Sequence changes in a nanobody designed against ribosomal protein uL4

The target is large ribosomal subunit protein uL4 from Campylobacter curvus.

Target sequence: MSKILVLNDKFENSGELELPASYAEVNPHNLYLYVKSYLAGMRANTAHTKSRAYVSGGGKKPWRQKGRGGARAGSTRTNVWVGGAVAFGPTNEKNYFQKVNKKQKRLALECALAQKAEAGKLFAVDSLAVESGKTKDAAKIIEALNLRDALIVKDLLDDKTLLAFRNMANCYVVDASEVNAYLVSVFSSVIVEKAVLQTITKEG

Starting nanobody, numbered sequentially along the chain: QLQLVESGGGLVQAGGSMRLSCAASGTLAINMMGWHRQAPGKQRELVAKIEILFPEYDDSVKGRFTISRDNTKNTVYLQMNSLKVEDTAVYYCAAVAFPRPDKLYWGQGTQVTVSS

Predicted complex (target, then binder):
């Protein structure tokens, strides 16, 4: 059952909605391809900017200087790639650097939303706003729902709400143009304003 | 801030089975969890990883080991079947969390010993 849990203005469960039945029928391979492509792009950008700063042209000395007891230049090089290598896996991801087209992105998002709903972690609300701008008030919302972490998807981003969530390490706030299948998948829960939900579930 | 706690290691006879668990404490959204191992005198090597819900395995354990993840609990499991003496190692849990794909969090490791 791909149920969306509806929240009232006190963020209490007040009903259910259903995703289109076709969302649960999307082959999970679409989500797999999207996530692999997305993460590959993120890893490549991080590796590019960091590696170039530390690899001096013709500079073989830093890594030879690691000797027996000193800092290991191989370890420094391995540390850049180990951070990336553990996240990447060893060299097998070159075939997944391909871009995904708009249809593939849509199918991936449909699959991700269906999986979140199946887990009982897709929530819909009329409006999520923290008018005070205070992080403690944003945290109360997450605590009341007993959520470990949450992606917040708003129709219109307001400065007060963004400020309230900005300092919370377990929340991330986006609008309809920014939401994607990776973000929906990586957060354990998703709270979406109904206006955005209507937009993203509408087929064009 | 993410802390990883492994459990389930120990001694097992060759051909036997063992299940490792790793729970992440903290609130970061985790995009990958996995297991590495380090045998005596060898370098640490990737055993299995699961990105979101998509598993990948080293060839040496394919068909014998199964990685799974409970995203709601941020817990990863490694079911190890048909164990061989060559699987003897310290097994380390690892994770990568949003938004830093290059920052790796490690557990303290758990010993797995396979006796003949």
């Amino acid at each position: 059952m791909s149920k969306i849990l509806v929240l009232n203005d006190k963020f209490e469960n007040s009903g259910e909605l259903e995703l289109p039945a076709s969302y649960a029928e999307v082959n999970p391979h679409n989500l797999y391809l999207y996530v692999k492509s997305y993460l590959a792009g993120m890893r490549a950008n991080t590796a590019h900017t960091k590696s170039r700063a530390y690899v001096s042209g013709g500079g073989k000395k830093p890594w030879r200087q690691k000797g027996r007891g000193g800092a290991r230049a191989g370890s420094t090089r391995t540390n850049v790639w180990v951070g990336g290598a553990v996240a990447f896996g060893p060299t097998n991801e070159k075939n997944y650097f391909q871009k995904v087209n708009k249809k593939q992105k849509r199918l991936a998002l449909e699959c991700a939303l269906a999986q979140k709903a199946e887990a009982g972690k897709l929530f819909a609300v009329d409006s999520l706003a923290v008018e005070s701008g205070k992080t403690k008030d944003a945290a109360k919302i997450i605590e009341a729902l007993n959520l470990r972490d949450a992606l917040i998807v708003k129709d219109l981003l307001d400065d007060k709400t963004l400020l309230a969530f900005r300092n919370m390490a377990n929340c991330y706030v986006v609008d309809a143009s920014e939401v994607n299948a990776y973000l929906v998948s990586v957060f354990s829960s998703v709270i979406v304003e109904k206006a955005v939900l209507q937009t993203i579930t509408k087929e064009g | 801030q993410l802390q990883l706690v492994e459990s389930g290691g120990g001694l097992v006879q060759a051909g036997g089975s063992m299940r490792l668990s790793c729970a992440a404490s903290g609130t970061l959204a985790i995009n990958m969890m996995g297991w590495h191992r380090q045998a005596p005198g060898k370098q640490r090597e990737l055993v299995a990883k699961i990105e979101i819900l998509f598993p990948e395995y080293d060839d040496s354990v394919k068909g014998r080991f199964t990685i799974s993840r409970d995203n709601t609990k941020n817990t990863v499991y490694l079911q190890m079947n048909s164990l061989k003496v060559e699987d003897t190692a310290v097994y380390y849990c690892a994770a990568v969390a949003f938004p830093r794909p290059d920052k790796l969090y490690w557990g303290q490791g758990t010993q797995v010993t396979v006796s003949s």

All structures and effects on binding described here are computational estimates that have not been tested by experiment.

Round 1 makes the CDR1 change N31Y in the starting design, the first template, and is predicted to impair binding. N31 lies against target Y182 and V186. The tyrosine keeps V186 but leaves Y182 to reach target L39 and hydrogen-bond to W81. The nanobody moves and its E51 loses a salt bridge to target R43, suggesting that the ring is accommodated at a cost elsewhere.

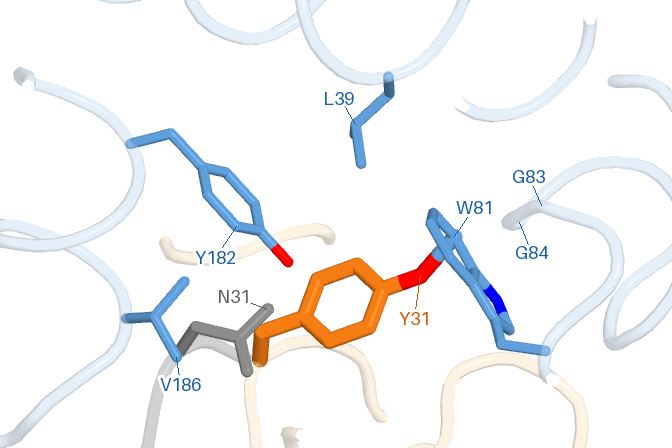
N31Y near target L39, W81, Y182 and V186, with the old side chain gray, the new one orange and target residues blue. Only one of the repeated predictions is pictured each time, with dashes for its possible hydrogen bonds; the description keeps to bonds found in a majority of the models.

In round 2, L28D in CDR1 lowers predicted affinity. The leucine's contact with target A169 gives way to a backbone hydrogen bond to target R148, but the new charge forms no salt bridge. Binder A29 and N31 both slip off target V186, so lost packing may explain the decline.

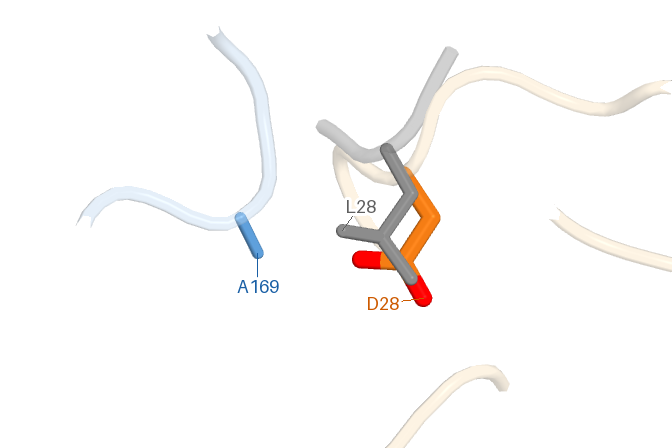
L28D beside target A169.

Round 3 combines T27Q and M32T in CDR1 with K49R and I52H in CDR2, and underperforms in silico. Binder Q27 hydrogen-bonds to target L147, H52 to target S185, and T32 meets target F88. R49 bonds to the target backbone at A85 and G89 instead of F88, but sits near the like-charged target R43. The salt bridge from binder E51 to target K36 also breaks. No single change can be blamed.

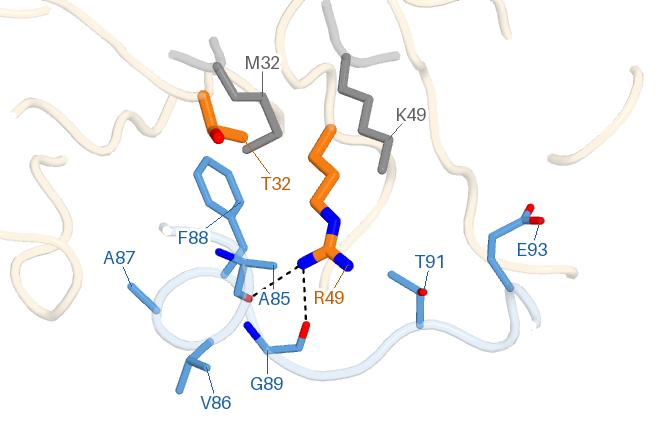
K49R and M32T with target A85, F88 and G89.

Round 4 pairs N31W in CDR1 with P101L in CDR3 and is predicted to be severely damaging. In the template, N31 contacts target Y182 and V186, and P101 contacts target M42. The variant cannot be placed reliably on the target, so there are no new contacts to explain the loss.

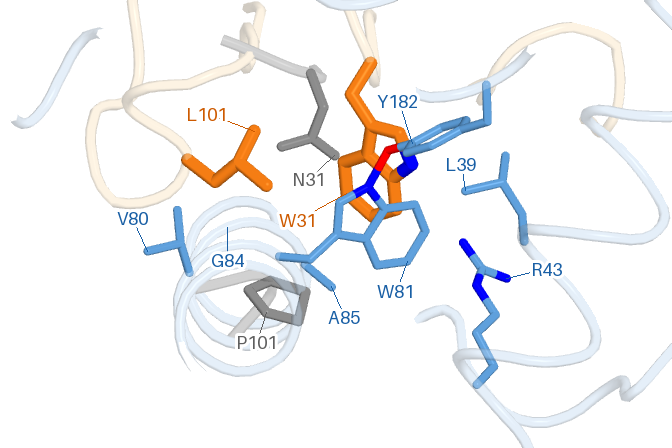
N31W and P101L with target L39, R43, W81 and Y182.

With T27Y and A29N, both in CDR1, predicted affinity falls sharply in round 5. The original T27 rests on target N170, and A29 on target V186 and F187. No dependable arrangement emerges for the variant. A polar amide may suit that hydrophobic patch poorly, although the tyrosine could equally be responsible.

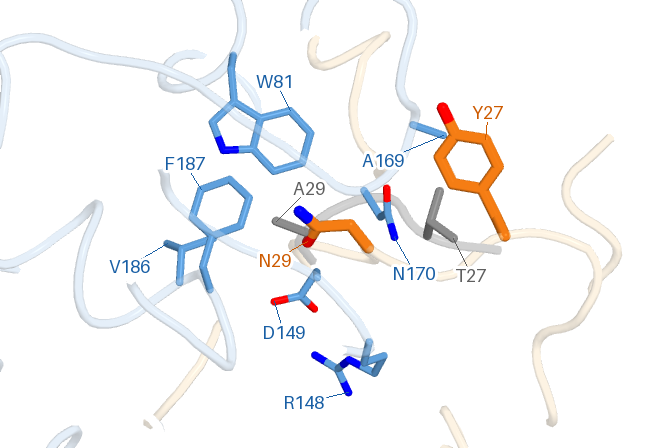
A29N and T27Y with target R148, N170, V186 and F187.

Round 6 introduces N31H in CDR1, which is predicted to impair binding. The histidine retains target Y182 and V186, adds a hydrogen bond to Y182 and reaches target V86. As with tyrosine, however, the nanobody is displaced and its E51 loses target R43. The two results suggest that a ring here disturbs the wider fit despite its local contacts.

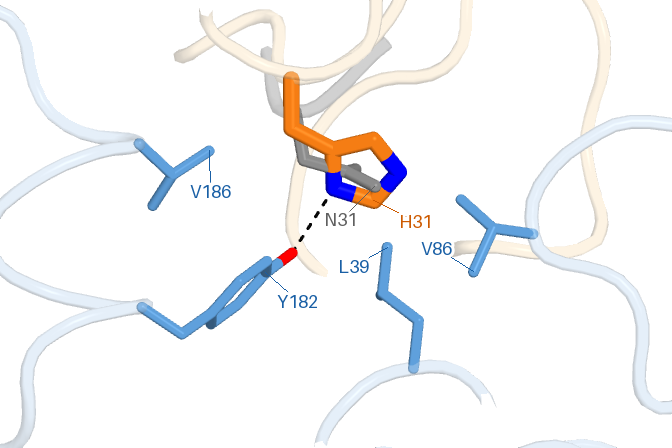
N31H among target V86, Y182 and V186.

In round 7, A29V in CDR1 and P101T in CDR3 are predicted to be tolerated, with no clear gain, and are not retained. V29 adds target D149 and N170 to the alanine's contacts. T101 leaves target M42 and hydrogen-bonds along the target backbone from W81 to G84. These gains may be offset by the loss of the salt bridges from binder E51 to target K36 and R43.

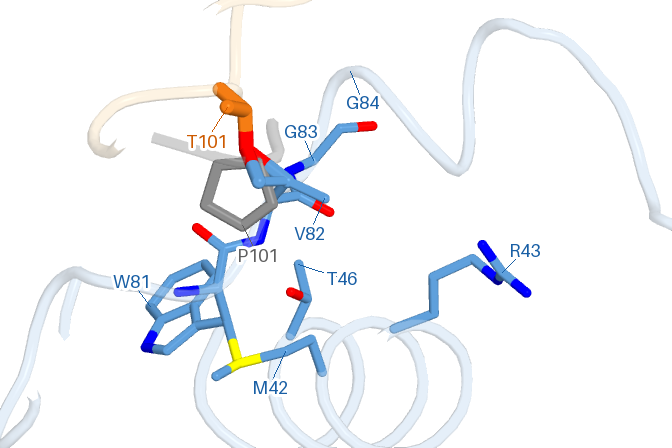
P101T with target M42 and the stretch from W81 to G84.

Round 8 spans all three CDRs with T27H, L53T, F54I and P101S, and predicted affinity falls. H27 adds a backbone hydrogen bond to target N170, but I54 keeps only Y32 of the target L31 and Y32 pair that the phenylalanine covers. T53 and S101 find no consistent partner, whereas L53 grazes target Q115 and P101 meets target M42. Reduced hydrophobic contact is a plausible cause.

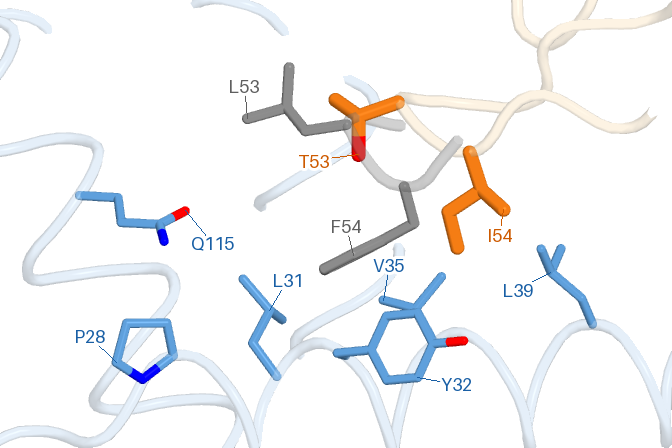
F54I and L53T near target L31, Y32 and Q115.

Round 9 applies T27W and N31F in CDR1, E56Y in CDR2 and P101V in CDR3, and greatly underperforms in silico. The changes remove the salt bridge from E56 to target K36 and replace residues touching target N170, Y182, V186 and M42. The resulting complex is too uncertain to show which change matters.

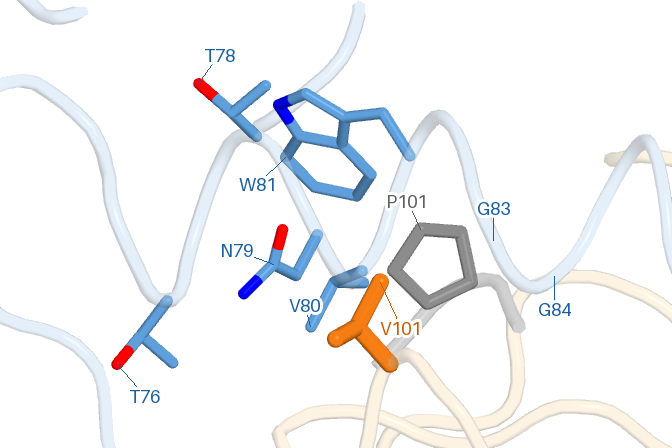
P101V near target T78, W81 and G84, with the old binder superimposed on the new pose.

Round 10 combines F54V in CDR2 with P99F in CDR3, and predicted affinity rises greatly. Where P99 only brushes target M42, F99 lies against target R77, T78, A169, C171, Y172 and F187. V54 gives up target L31 but fits along the helix at Y32, V35, K36 and L39. The nanobody repositions and its E51 loses both salt bridges, so the new aromatic and aliphatic packing appears to outweigh them. The contributions of the two changes cannot be separated, and both enter the template.

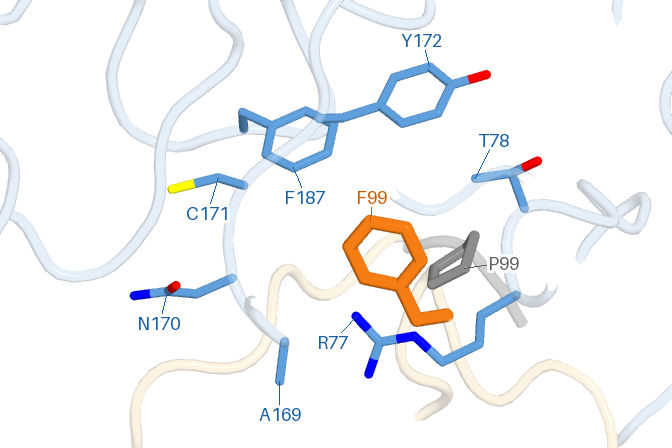
P99F with target R77, T78, A169, C171, Y172 and F187.

In round 11, L28S in CDR1, I52V and L53I in CDR2, and L104V in CDR3 are together predicted to improve binding. V52 preserves contact with target V35, Y182, S185 and V186, while I53 keeps target L31 and V35 but releases Y32. S28 and V104 only skim the surface, where the leucines engage target A169 and target A87 and F88, respectively. The benefit may be indirect: binder H36 and K49 gain hydrogen bonds to the target backbone at A87 and G89, and binder E51 recovers target R43. All four changes are carried forward.

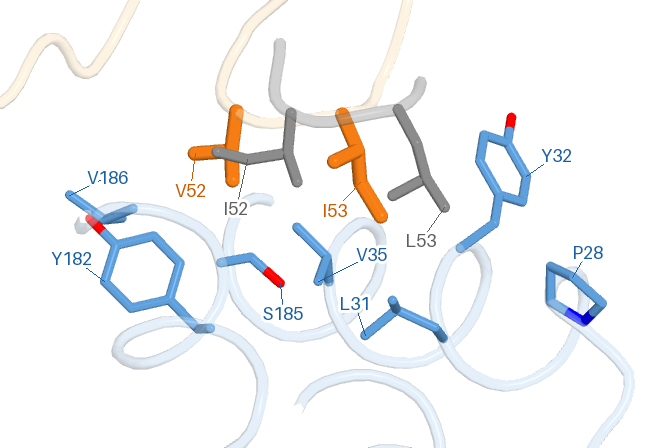
I52V and L53I with target L31, V35, Y182, S185 and V186.

Round 12 tests M32E in CDR1, leaving predicted affinity about level. Both side chains touch target F88, the glutamate presumably through its methylene groups. Binder V96 gains contact with target A87, while the hydrogen bonds just acquired by binder H36 and K49 disappear. The template keeps methionine.

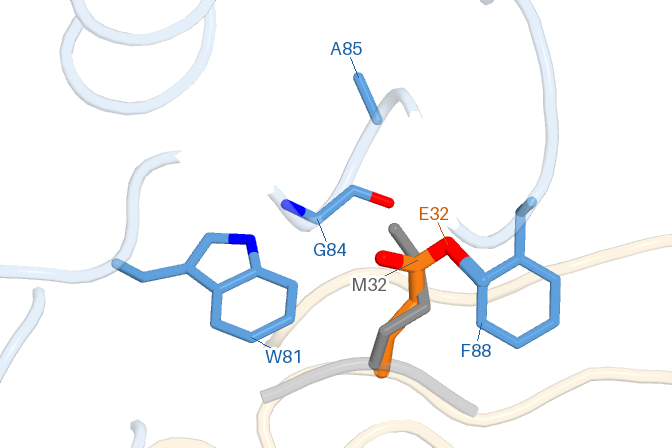
M32E near target W81, G84, A85 and F88.

Round 13 brings together M32L in CDR1, I53F in CDR2, and P101R and V104A in CDR3, and is predicted to be damaging. L32 still meets target F88, F53 adds target Y32, and A104 remains peripheral. R101 exchanges the proline's contact with target W81 for a hydrogen bond to target Y182. A loosened CDR2 may be responsible, since its K49, V52 and V54 lose target G89, V186 and V35, respectively.

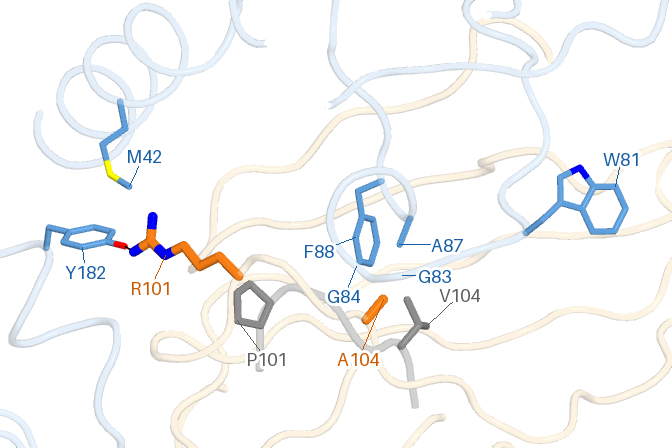
P101R and V104A with target W81, G84, A87 and Y182.

In round 14, A29P in CDR1 is predicted to be slightly advantageous and joins the template. Proline keeps the alanine's contacts with target D149 and F187 and adds N170, while binder T27 regains target R148. Its compact ring may fill this surface a little better or steady the loop.

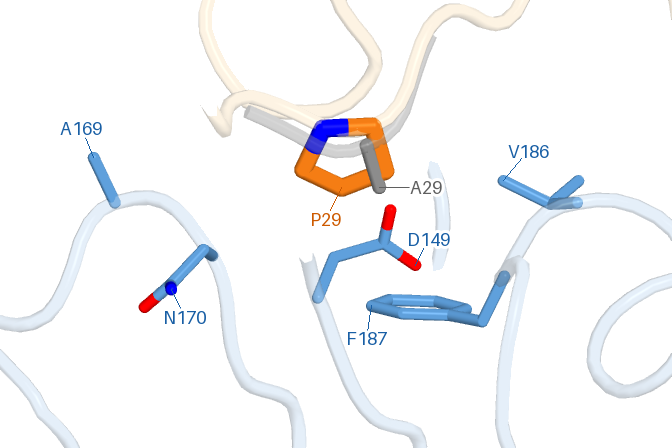
A29P beside target D149, N170 and F187.

Round 15 alters CDR3 with V96R, F98P, F99P and V104A, and predicted affinity falls steeply. In the template, F98 contacts target G69, Y172, Y182, L183, V186 and F187, and F99 covers target A169 to Y172 and F187. P98 merely grazes target R77, and P99 has no lasting partner. Position 96 moves from target F88 to V82, and position 104 loses target A87. Removal of the two aromatic rings is the likeliest cause, although it is not tested alone.

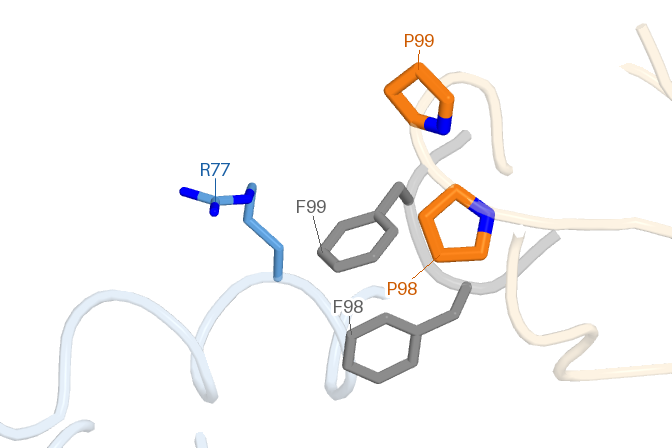
F98P and F99P near target R77, with the old binder superimposed on the new pose.

Round 16 makes S28G, P29A and M32L in CDR1 and P101R in CDR3, and underperforms in silico. G28 forms a backbone hydrogen bond with target R148, A29 gives up target N170, and L32 stays on target F88. R101 trades target S75 for R77, V80, W81 and G84, placing its charge near that of R77. Repulsion may contribute, as may the lost hydrogen bond from binder N31 to target Y182.

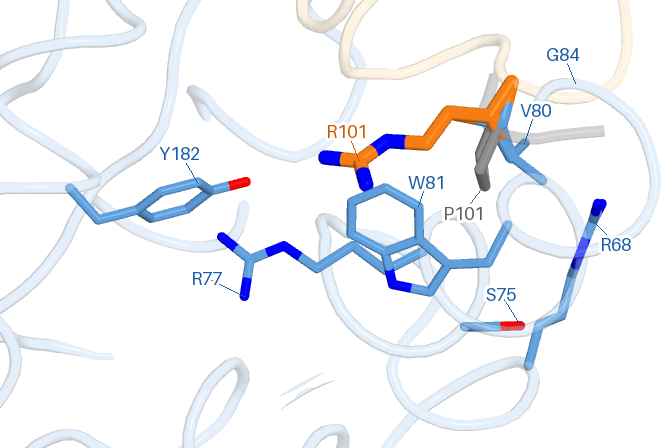
P101R with target S75, R77, V80, W81 and G84.

In round 17, P29R in CDR1 with F98V in CDR3 is predicted to impair binding severely. Both original residues touch target F187, and F98 also lies among target Y172, Y182 and L183. The variant has no trustworthy placement. Valine may be too short for that cluster, or arginine too long and charged for the proline's site.

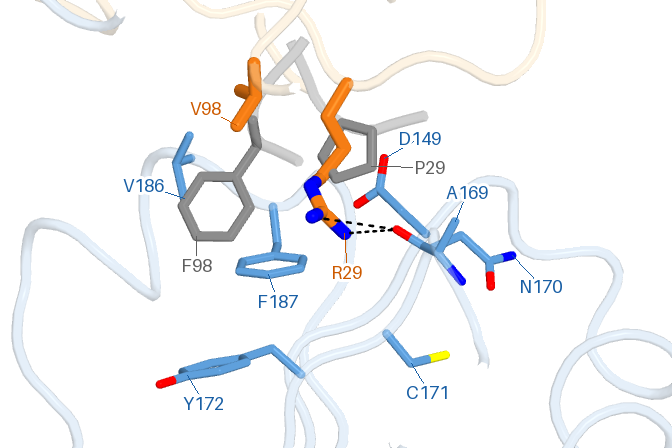
P29R and F98V with target D149, N170, Y172 and F187.

Round 18 isolates S28G in CDR1, and predicted affinity falls slightly. The serine makes only marginal contact with target A169. With glycine, the binder backbone at positions 24, 26 and 28 hydrogen-bonds to target R148, but binder T27 and P29 lift off target N170. The more flexible loop seems to trade packing for hydrogen bonds at a small net cost.

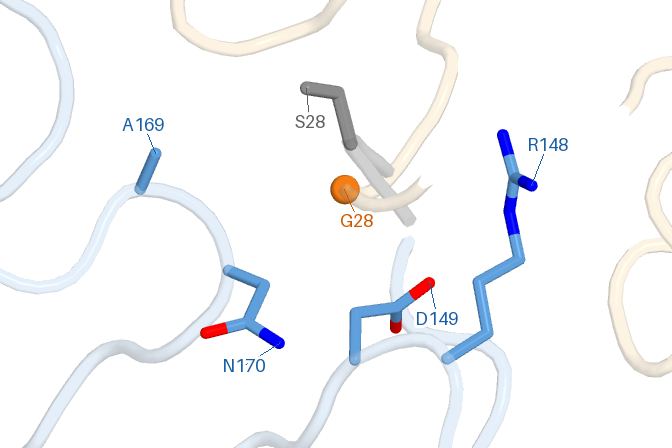
S28G with target R148, D149, A169 and N170.

Round 19 combines M33W in CDR1, E56N in CDR2, and A95V and D102S in CDR3, and is predicted to be tolerated without benefit. Positions 33 and 95 scarcely reach target F88 before or after, and position 102 has no regular partner, which may explain the neutral result. N56 keeps target T91 but loses the glutamate's hydrogen bonds to target N92. The template is unchanged.

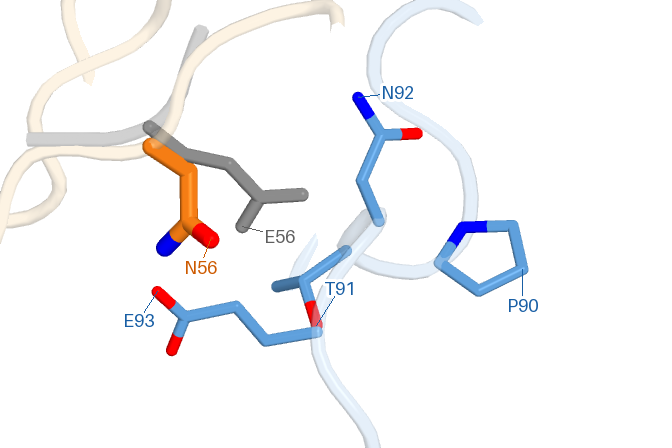
E56N beside target P90, T91, N92 and E93.

The best design is the template from round 14, which carries L28S, A29P, I52V, L53I, F54V, P99F and L104V. It far outperforms the starting design in silico, and its interface is modeled with confidence.

Final sequence: QLQLVESGGGLVQAGGSMRLSCAASGTSPINMMGWHRQAPGKQRELVAKIEVIVPEYDDSVKGRFTISRDNTKNTVYLQMNSLKVEDTAVYYCAAVAFFRPDKVYWGQGTQVTVSS

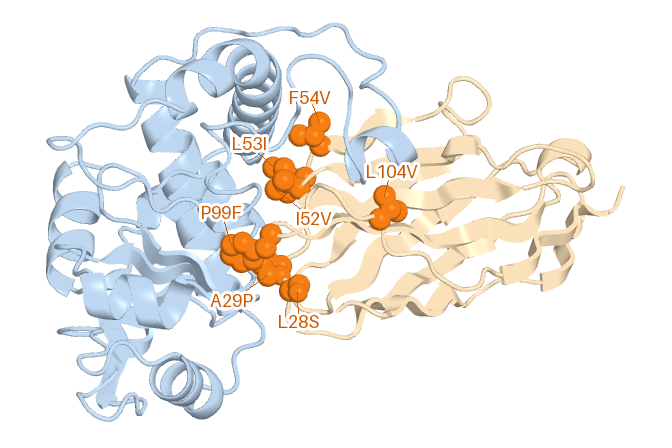
The final complex, with the target pale blue, the binder pale orange and side chains that differ from the start as orange spheres.

The predictions favor a binder that covers this target's hydrophobic surfaces. In CDR3, they favor aromatic side chains at 98 and 99 against the patch around target Y172 and F187; both variants lacking F98 fare very poorly, though each carries other changes. In CDR2, the favored set is compact and branched, with V52, I53 and V54 along the target helix from L31 to L39. Binder M32, H36, L46, K49, A94 and V96 surround target F88, with position 32 also tolerating glutamate. CDR1 does best with a small nonpolar residue at 29, proline by a slight margin, and with asparagine at 31 hydrogen-bonding to target Y182.

The predictions disfavor aromatic rings at binder position 31 and aspartate or, mildly, glycine at 28. On the weaker evidence of combined changes, they also disfavor polar or charged residues at 29, arginine at 101, and prolines in place of the CDR3 phenylalanines. Added hydrogen bonds alone are a poor guide to predicted affinity here, because they often come at the expense of existing packing or salt bridges.